The starting design is a nanobody set against a PTS EIIA type-2 domain-containing protein from an unclassified Phenylobacterium, which it meets with all three CDR loops and part of its framework. Nothing has been assayed: the structures and all effects on binding are computed.

Target sequence: MLIRDILTERDIVLDVLATDKAAVLARAAILLARTAGADQQTIGEALVAREQTGSTGFGSGVAIPHALVGGISAPTACLLLLGQPVAYDAIDERPVDIALGLLWPKHDTRGFLPGLAQIARVMRSGRTRKLLRTAPTAAAALAYLDQKVEASAPQDADVRLAGQDLYLQYA

Starting nanobody, numbered sequentially along the chain: QVQLVESGGGLVQPRGSLRLSCAASGFTLFLYVVSWYRQAPGKEREMVSTINLLMGDTNYSDSVKGRFTISRDNAKNTVYLHMNSLKPEDTAVYYCNAKGPPGNPWGQGTQVTVSS

Here is the predicted structure of the unmutated complex.
């Protein structure tokens, strides 16, 4: 799965004003609801429930708020480029200014962990993060995400499902 | 069951090398920050190195920078500590820890002894 397969210009918002993590999750739910086929309240509750099991702030100013949701048939994404960094309890204790929201079908979780890995691989690029932070338009931001995508690194391939029960229970 | 198992410890001469492994079962390390700690007799446990497996960042304590390298193999669900230029001061039980949801499991440790 490539990010472009699940993300379009209309799913990207620049200069988002959000004062805290809850506001970031609420804005993600609004955008995700436009496409996902599940209602905004259901999406918002799922994102909050997942976040309560452990922060989705994965470091370097990036969060990937996500949840497994019933009633949708395909993965759905949004991208929030925050106007100001937000305290997020991220694993590196740094504030977040890039949030990529992700919903996955609850009853078909194949590819979920590899999909998260692919998003993280794109976000590991310091150049990509810098370009996103200064993107002049949603189209530019999308193009920066659609840069040369390397073949999956060995660390992203063959992600074992040994933790499926543990992780998927709270995702 | 969720488990971390360290291996690869042993007796080595000064300036020698070892590779420690931290293998996970019952969960995937992919979303975790994995850290190596060590504890010498009579001393407190200290951090040696960390790797953020999702975002790729690594960190090292000042005492091991330039000598130790942390790495991973996702296909084997394993993190490694490559230890080079070993010194008697590196003698300790080495532990791995995975920080992430749910819980923060620890391994039982592997002994590294550098002869004086």
């Amino acid at each position: 799965m490539l990010i472009r397969d699940i993300l379009t210009e209309r799913d990207i918002v620049l200069d988002v004003l959000a004062t805290d993590k809850a506001a970031v999750l609420a804005r993600a739910a609004i955008l995700l609801a436009r496409t996902a086929g599940a209602d905004q309240q259901t999406i918002g509750e799922a994102l909050v429930a997942r976040e309560q099991t452990g922060s989705t702030g994965f470091g370097s100013g990036v969060a990937i708020p996500h949840a497994l949701v019933g009633g949708i048939s395909a993965p759905t994404a949004c991208l929030l480029l925050l106007g100001q960094p937000v305290a997020y309890d991220a694993i590196d204790e740094r504030p977040v200014d890039i949030a990529l929201g992700l919903l996955w079908p609850k009853h078909d979780t194949r590819g979920f962990l590899p999909g998260l890995a692919q998003i993280a691989r794109v976000m590991r690029s310091g150049r990509t993060r810098k370009l996103l932070r200064t993107a002049p338009t949603a189209a530019a931001a999308l193009a920066y995400l659609d840069q040369k995508v390397e073949a999956s690194a060995p660390q992203d391939a063959d992600v074992r499902l040994a933790g499926q029960d543990l992780y998927l229970q709270y995702a | 069951q969720v488990q971390l198992v360290e291996s690869g410890g042993g007796l080595v001469q000064p300036r020698g090398s070892l590779r420690l492994s931290c293998a996970a079962s019952g969960f995937t390390l992919f979303l975790y920050v994995v850290s190596w700690y060590r504890q010498a007799p009579g001393k407190e446990r200290e951090m040696v190195s960390t790797i953020n497996l999702l975002m790729g960042d690594t960190n090292y304590s000042d005492s091991v920078k330039g000598r130790f390298t942390i790495s991973r193999d996702n296909a084997k669900n394993t993190v490694y500590l490559h230890m080079n230029s070993l010194k008697p001061e590196d003698t300790a039980v080495y532990y791995c820890n995975a920080k992430g949801p749910p819980g923060n499991p620890w391994g039982q440790g592997t002994q590294v002894t550098v002869s004086s």

In CDR2, binder Leu54 and Met55 lie against target Phe58, whose backbone forms a hydrogen bond with binder Asn52. In CDR1, Phe30, Leu31 and Val33 meet target Ala117, Tyr167 and Ile91, respectively, while Pro102 of CDR3 rests on target Tyr170. Each variant is made from, and compared with, the best design so far, called the reference.

The first variant combines Phe30→Trp, Leu31→Ile and Pro102→Leu, replacing residues that touch target Ala117, Tyr167 and Tyr170. The set counts as a predicted loss for binding and is dropped. No reliable pose emerges, so the cause cannot be traced, although keeping these positions hydrophobic is evidently not enough.

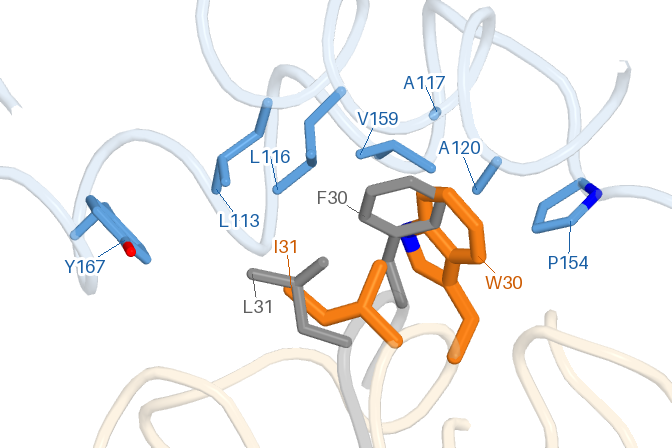
Phe30→Trp and Leu31→Ile near target Ala117 and Tyr167, with old side chains gray, new ones orange and target residues blue. Dashes in these pictures mark polar contacts in a single prediction; the text follows the consensus of the predictions, so the two can differ.

Leu54→Phe alters a CDR2 residue that contacts target Phe58 and Ala120 and hydrogen-bonds through its backbone to target Arg124. The computed verdict is strongly beneficial, and this variant becomes the reference. Phe54 keeps those interactions and also reaches target Ile64 and Leu116, while binder Met55 gains target Gly59 and binder Asn74 bonds to target Asp156. The larger, flat ring probably fills this hydrophobic patch more completely than leucine does.

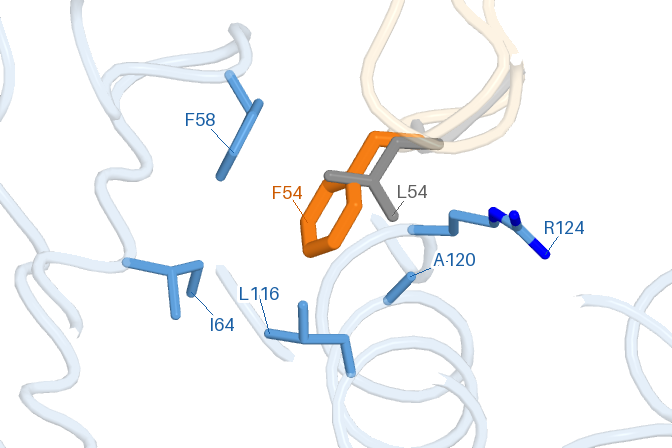
Leu54→Phe among target Phe58, Ile64, Leu116, Ala120 and Arg124.

Gly26→Met and Tyr32→Leu both fall in CDR1, where Gly26 grazes target Leu166 and Tyr32 has no lasting partner on the target. The pair is predicted to impair binding severely. The variant cannot be placed with confidence, and the sparse original contacts do not explain the loss.

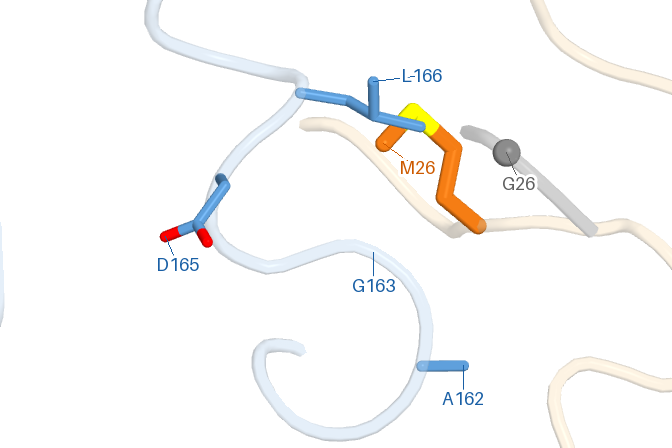
Gly26→Met, laid onto the reference pose, near target Ala162, Asp165 and Leu166.

Phe27→Tyr adds a hydroxyl to a ring that skims target Leu166, and Leu31→Val shortens a side chain now resting on target Leu116. With both in place, the target is predicted to be engaged far less well than by the reference. The pose is uncertain. Valine may fall short of its partner, but the two changes are not separated.

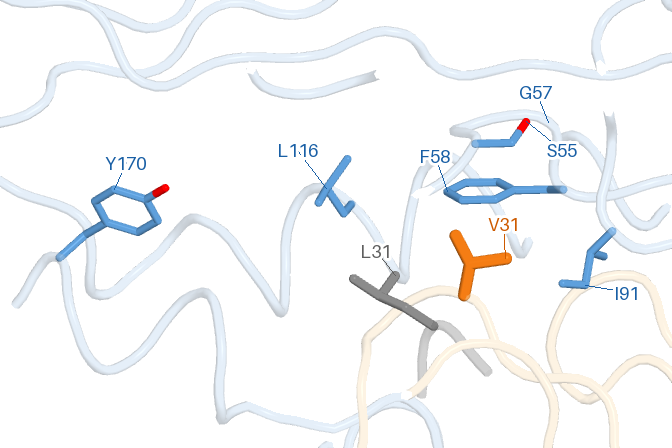
Leu31→Val near target Phe58, Ile91 and Leu116.

The next variant carries Phe27→Leu, Phe54→Tyr and Gly56→Gln. Phe54 occupies the patch around target Phe58, whereas Phe27 and Gly56 only brush target Leu166 and Arg124. Given these changes, the nanobody is expected to bind much worse. No dependable pose results; burying a hydroxyl in a nonpolar site is one possible cost among the three changes.

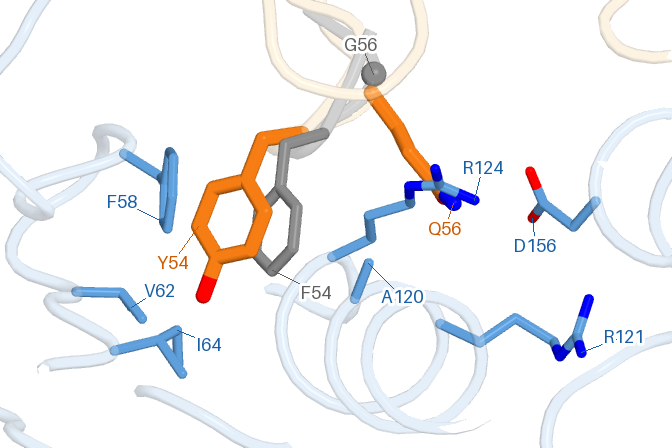
Phe54→Tyr and Gly56→Gln, laid onto the reference pose, near target Phe58, Ile64 and Arg124.

Pro102→Phe replaces the CDR3 proline lying against target Tyr170. Should the binder carry it, its affinity is expected to fall sharply. The new ring touches both Tyr167 and Tyr170 of the target, so the contacts do not account for the result. A bulky side chain here may distort the loop or the way the nanobody sits.

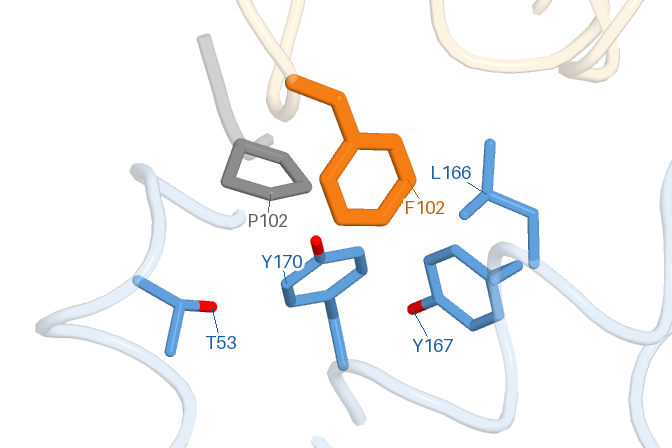
Pro102→Phe beside target Thr53, Leu166, Tyr167 and Tyr170.

Phe27→Met, Tyr32→Glu and Val33→Trp come together in CDR1, where only Val33, against target Ile91, has a firm contact to give up. The trio amounts to a heavy predicted loss for binding. Without a trustworthy pose, crowding by tryptophan cannot be told apart from the effect of removing two aromatic rings from the loop.

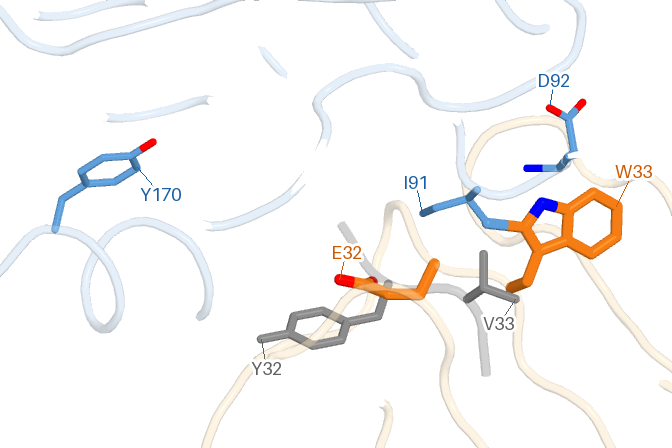
Val33→Trp and Tyr32→Glu near target Ile91, Asp92 and Tyr170.

Leu31→Gln and Phe54→Trp change two residues that share target Leu116, with Phe54 also covering target Phe58, Ile64 and Ala120. The modelled verdict is strongly detrimental, and no clear binding arrangement is found. Glutamine may be too polar for this surface, or tryptophan too large.

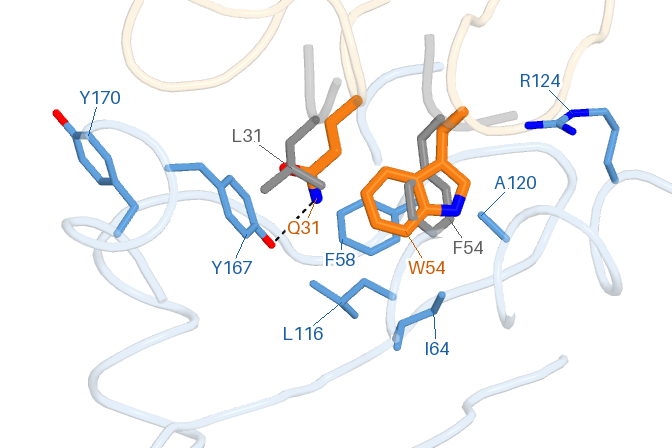
Phe54→Trp and Leu31→Gln with target Phe58, Ile64, Leu116 and Tyr167.

Gly26→Tyr, Phe54→Ile and Gly56→Lys replace the ring on the hydrophobic patch and two glycines at the edges of target Leu166 and Arg124. Together they are predicted to impair binding. Ile54 keeps target Phe58 and the backbone bond but loses the rest of the patch, Tyr26 makes only glancing contact, and Lys56 sits against the positively charged target Arg124. Binder Leu53 also loses its backbone bond to that arginine. Poorer packing and charge repulsion may both contribute.

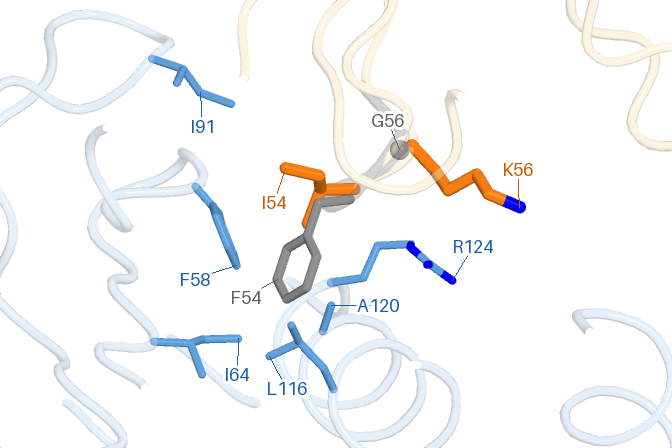
Phe54→Ile and Gly56→Lys near target Phe58, Ala120 and Arg124.

Thr28→Val exchanges a hydroxyl for a methyl on a CDR1 residue in faint contact with target Leu113 and Val159. With it in place, predicted engagement is about the same, and the reference is retained. Val28 remains marginal, near target Leu113 and Ala162, which may explain the indifference. Elsewhere, binder Met55 gains target Arg129, while binder Asn74 loses target Gln155 and Asp156.

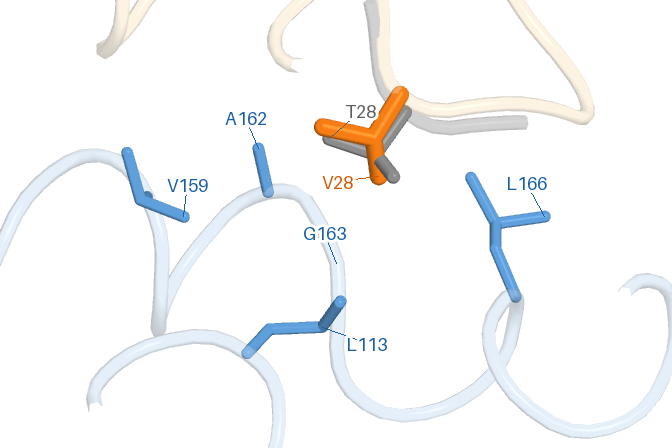
Thr28→Val near target Leu113, Val159 and Ala162.

Leu53→Val alters a CDR2 residue that engages the target through a backbone hydrogen bond to its Arg124. A binder given this change is expected to bind far worse. That bond disappears, and binder Phe54 and Met55 lose target Leu116 and Val62, respectively. Valine branches close to the backbone and may shift the loop that presents these neighbours.

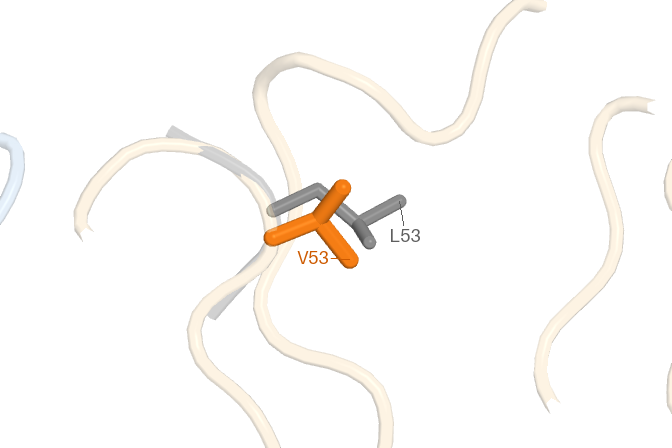
Leu53→Val, with no target residue close enough to be drawn.

Pro101→Gly and Pro102→Asn remove adjacent CDR3 prolines, the first loosely adjoining target Arg50, Thr53 and Gly54, the second resting on target Tyr170. With both, affinity is predicted to rise, and the pair is carried forward. The new residues touch the target only lightly, but binder Lys99 gains a hydrogen bond to the backbone of target Ile91, and binder Thr28 settles on target Leu113. A more flexible loop may let other residues seat better.

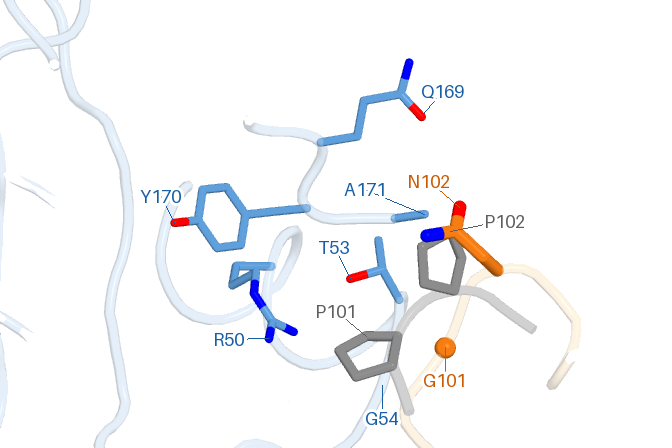
Pro101→Gly and Pro102→Asn near target Thr53, Gly54, Gln169 and Tyr170.

Leu53→Gly strips the side chain from the residue whose backbone bonds to target Arg124. It rates as a predicted loss for binding. The bond survives, but binder Met55 leaves target Phe58, and binder Lys99 trades its bond to target Ile91 for a salt bridge with target Glu93. As the valine variant also suggests, leucine probably helps to hold CDR2 in shape.

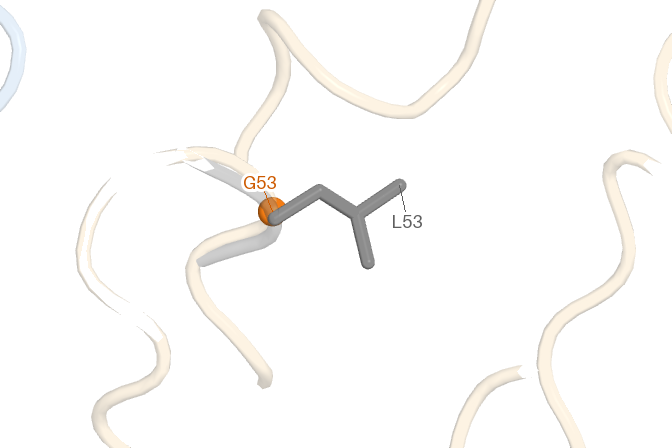
Leu53→Gly, with no target residue within drawing distance.

Gly26→Leu is paired with Leu31→Val; in this reference, Gly26 grazes target Gln169 and Leu31 lies against target Phe58 and Leu116. The computed verdict is strongly detrimental, with no reliable pose. Both variants containing Val31 fare badly, which points to a need for leucine's reach, although neither isolates it.

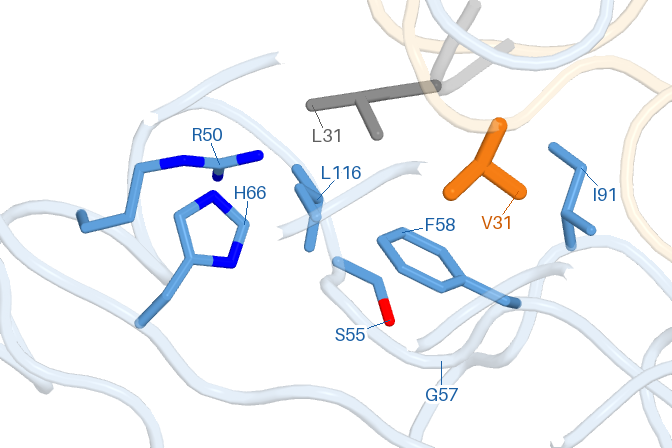
Leu31→Val near target Phe58, His66 and Leu116.

Leu31→Phe and Phe54→Met alter two partners of target Phe58, while Gly100→Gln adds a side chain beside target Thr53, Gly54 and Ile91. The combination is predicted to impair binding greatly. Phe31 adds target Leu113 and Tyr167, and Gln100 meets target Gly54. Met54, however, gains target Leu116 while giving up target Ile64, Ala120 and the bond to Arg124. The added contacts apparently cannot offset a disturbed CDR2 fit.

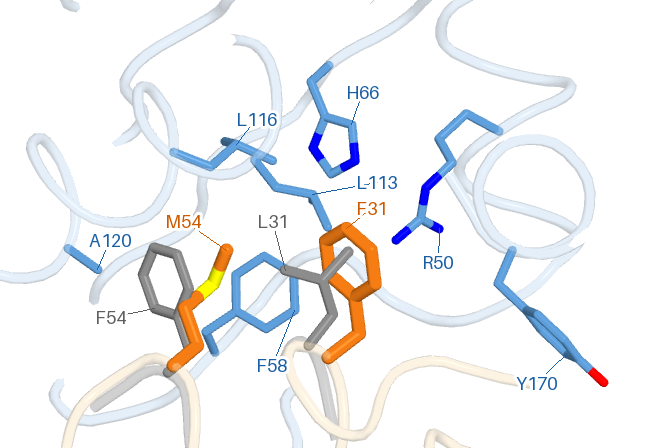
Leu31→Phe and Phe54→Met among target Phe58, Leu113, Leu116 and Ala120.

Phe54→Leu restores the original residue where the ring contacts target Phe58, Ile64 and Ala120. With leucine back in place, modelled engagement is far poorer than in the reference. Target Ile64 is no longer reached, and binder Phe30 and Leu31 both lose target Leu116. This single change suggests that the ring both fills the patch and helps to seat CDR1.

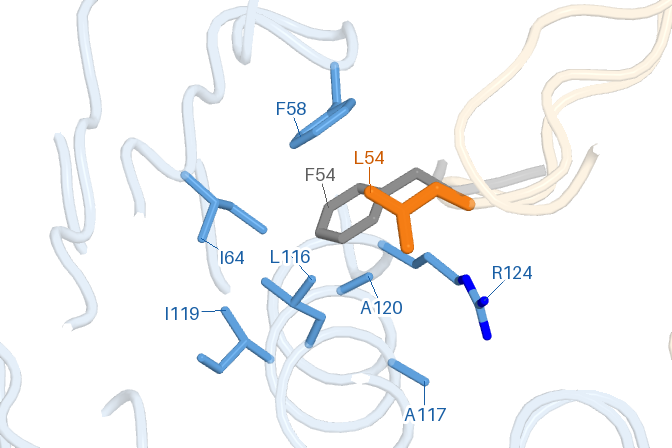
Phe54→Leu among target Phe58, Ile64, Leu116 and Ala120.

Lys99→Ile replaces a CDR3 residue that lies along target Ile91 and hydrogen-bonds to its backbone. Given this change, the nanobody is predicted to bind worse. Ile99 loses the bond and hardly reaches its partner, suggesting that lysine's length and polar tip both matter.

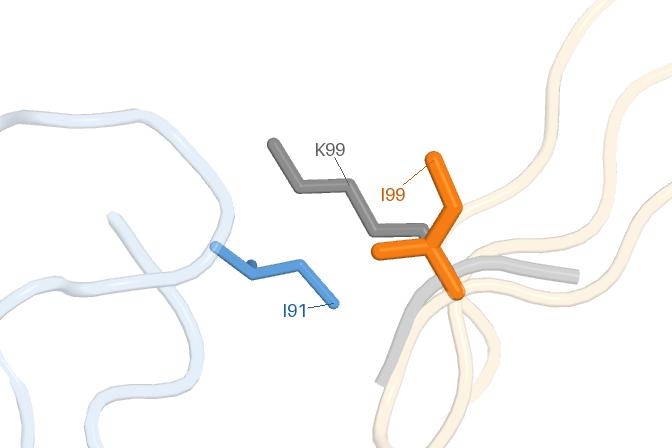
Lys99→Ile beside target Ile91.

Gly26→Tyr, Val33→Lys and Gly56→Asp replace a valine resting on target Ile91 and two glycines that brush target Gln169 and Arg124. Should the binder carry all three, its affinity is expected to rise, and this variant becomes the reference. Tyr26 lies against target Tyr170, Lys33 bonds to the backbone of target Ile91, and Asp56 meets target Arg124. Binder Lys99 gains a salt bridge to target Glu93, although binder Thr28, Phe30 and Met55 lose some packing. Aspartate plausibly suits the arginine better than lysine does, but no single change can take the credit.

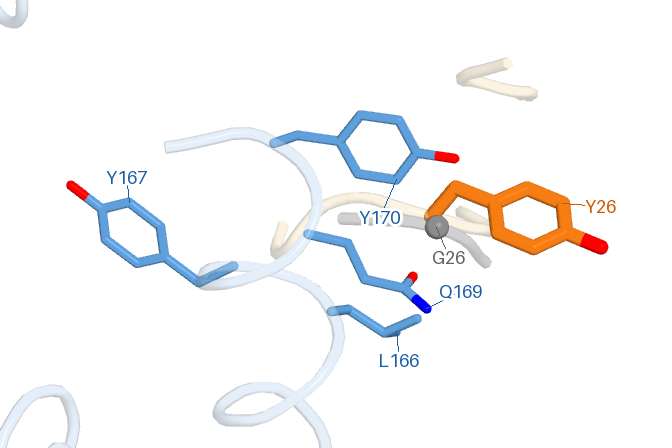
Gly26→Tyr near target Leu166, Tyr167, Gln169 and Tyr170.

The best design overall carries Gly26→Tyr, Val33→Lys, Leu54→Phe, Gly56→Asp, Pro101→Gly and Pro102→Asn. Its interface is modelled with confidence, and it is predicted to bind far better than the starting nanobody.

Final sequence: QVQLVESGGGLVQPRGSLRLSCAASYFTLFLYKVSWYRQAPGKEREMVSTINLFMDDTNYSDSVKGRFTISRDNAKNTVYLHMNSLKPEDTAVYYCNAKGGNGNPWGQGTQVTVSS

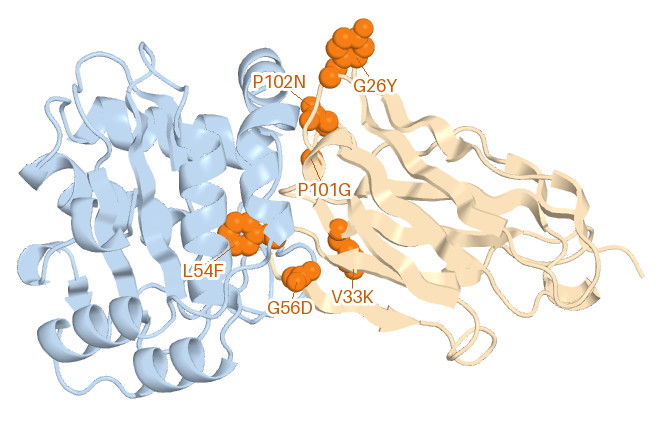
The whole final complex, with the target pale blue, the binder pale orange and side chains that differ from the start as orange spheres.

The predictions favor, above all, a close fit to the hydrophobic patch around target Phe58, Ile64, Leu116 and Ala120. Phenylalanine at binder position 54 has the firmest support, since it far outperforms leucine in two backgrounds. Leucine is preferred at binder position 53, apparently to shape the backbone that bonds to target Arg124. Binder Leu31 also seems worth keeping, although it is only ever replaced alongside other changes.

Around this core, the predictions favor long, polar side chains facing target Ile91 and Glu93, with direct support for binder Lys99. Binder Lys33, Asp56 and Tyr26 are supported only as a group, as is the proline-free pair Gly101 and Asn102. Disfavored on their own are valine or glycine at binder position 53, isoleucine at 99 and phenylalanine at 102. Combined variants also argue against tyrosine, tryptophan, isoleucine or methionine at 54 and against added positive charge beside target Arg124. Extra hydrophobic contact alone does not ensure better predicted binding to this target.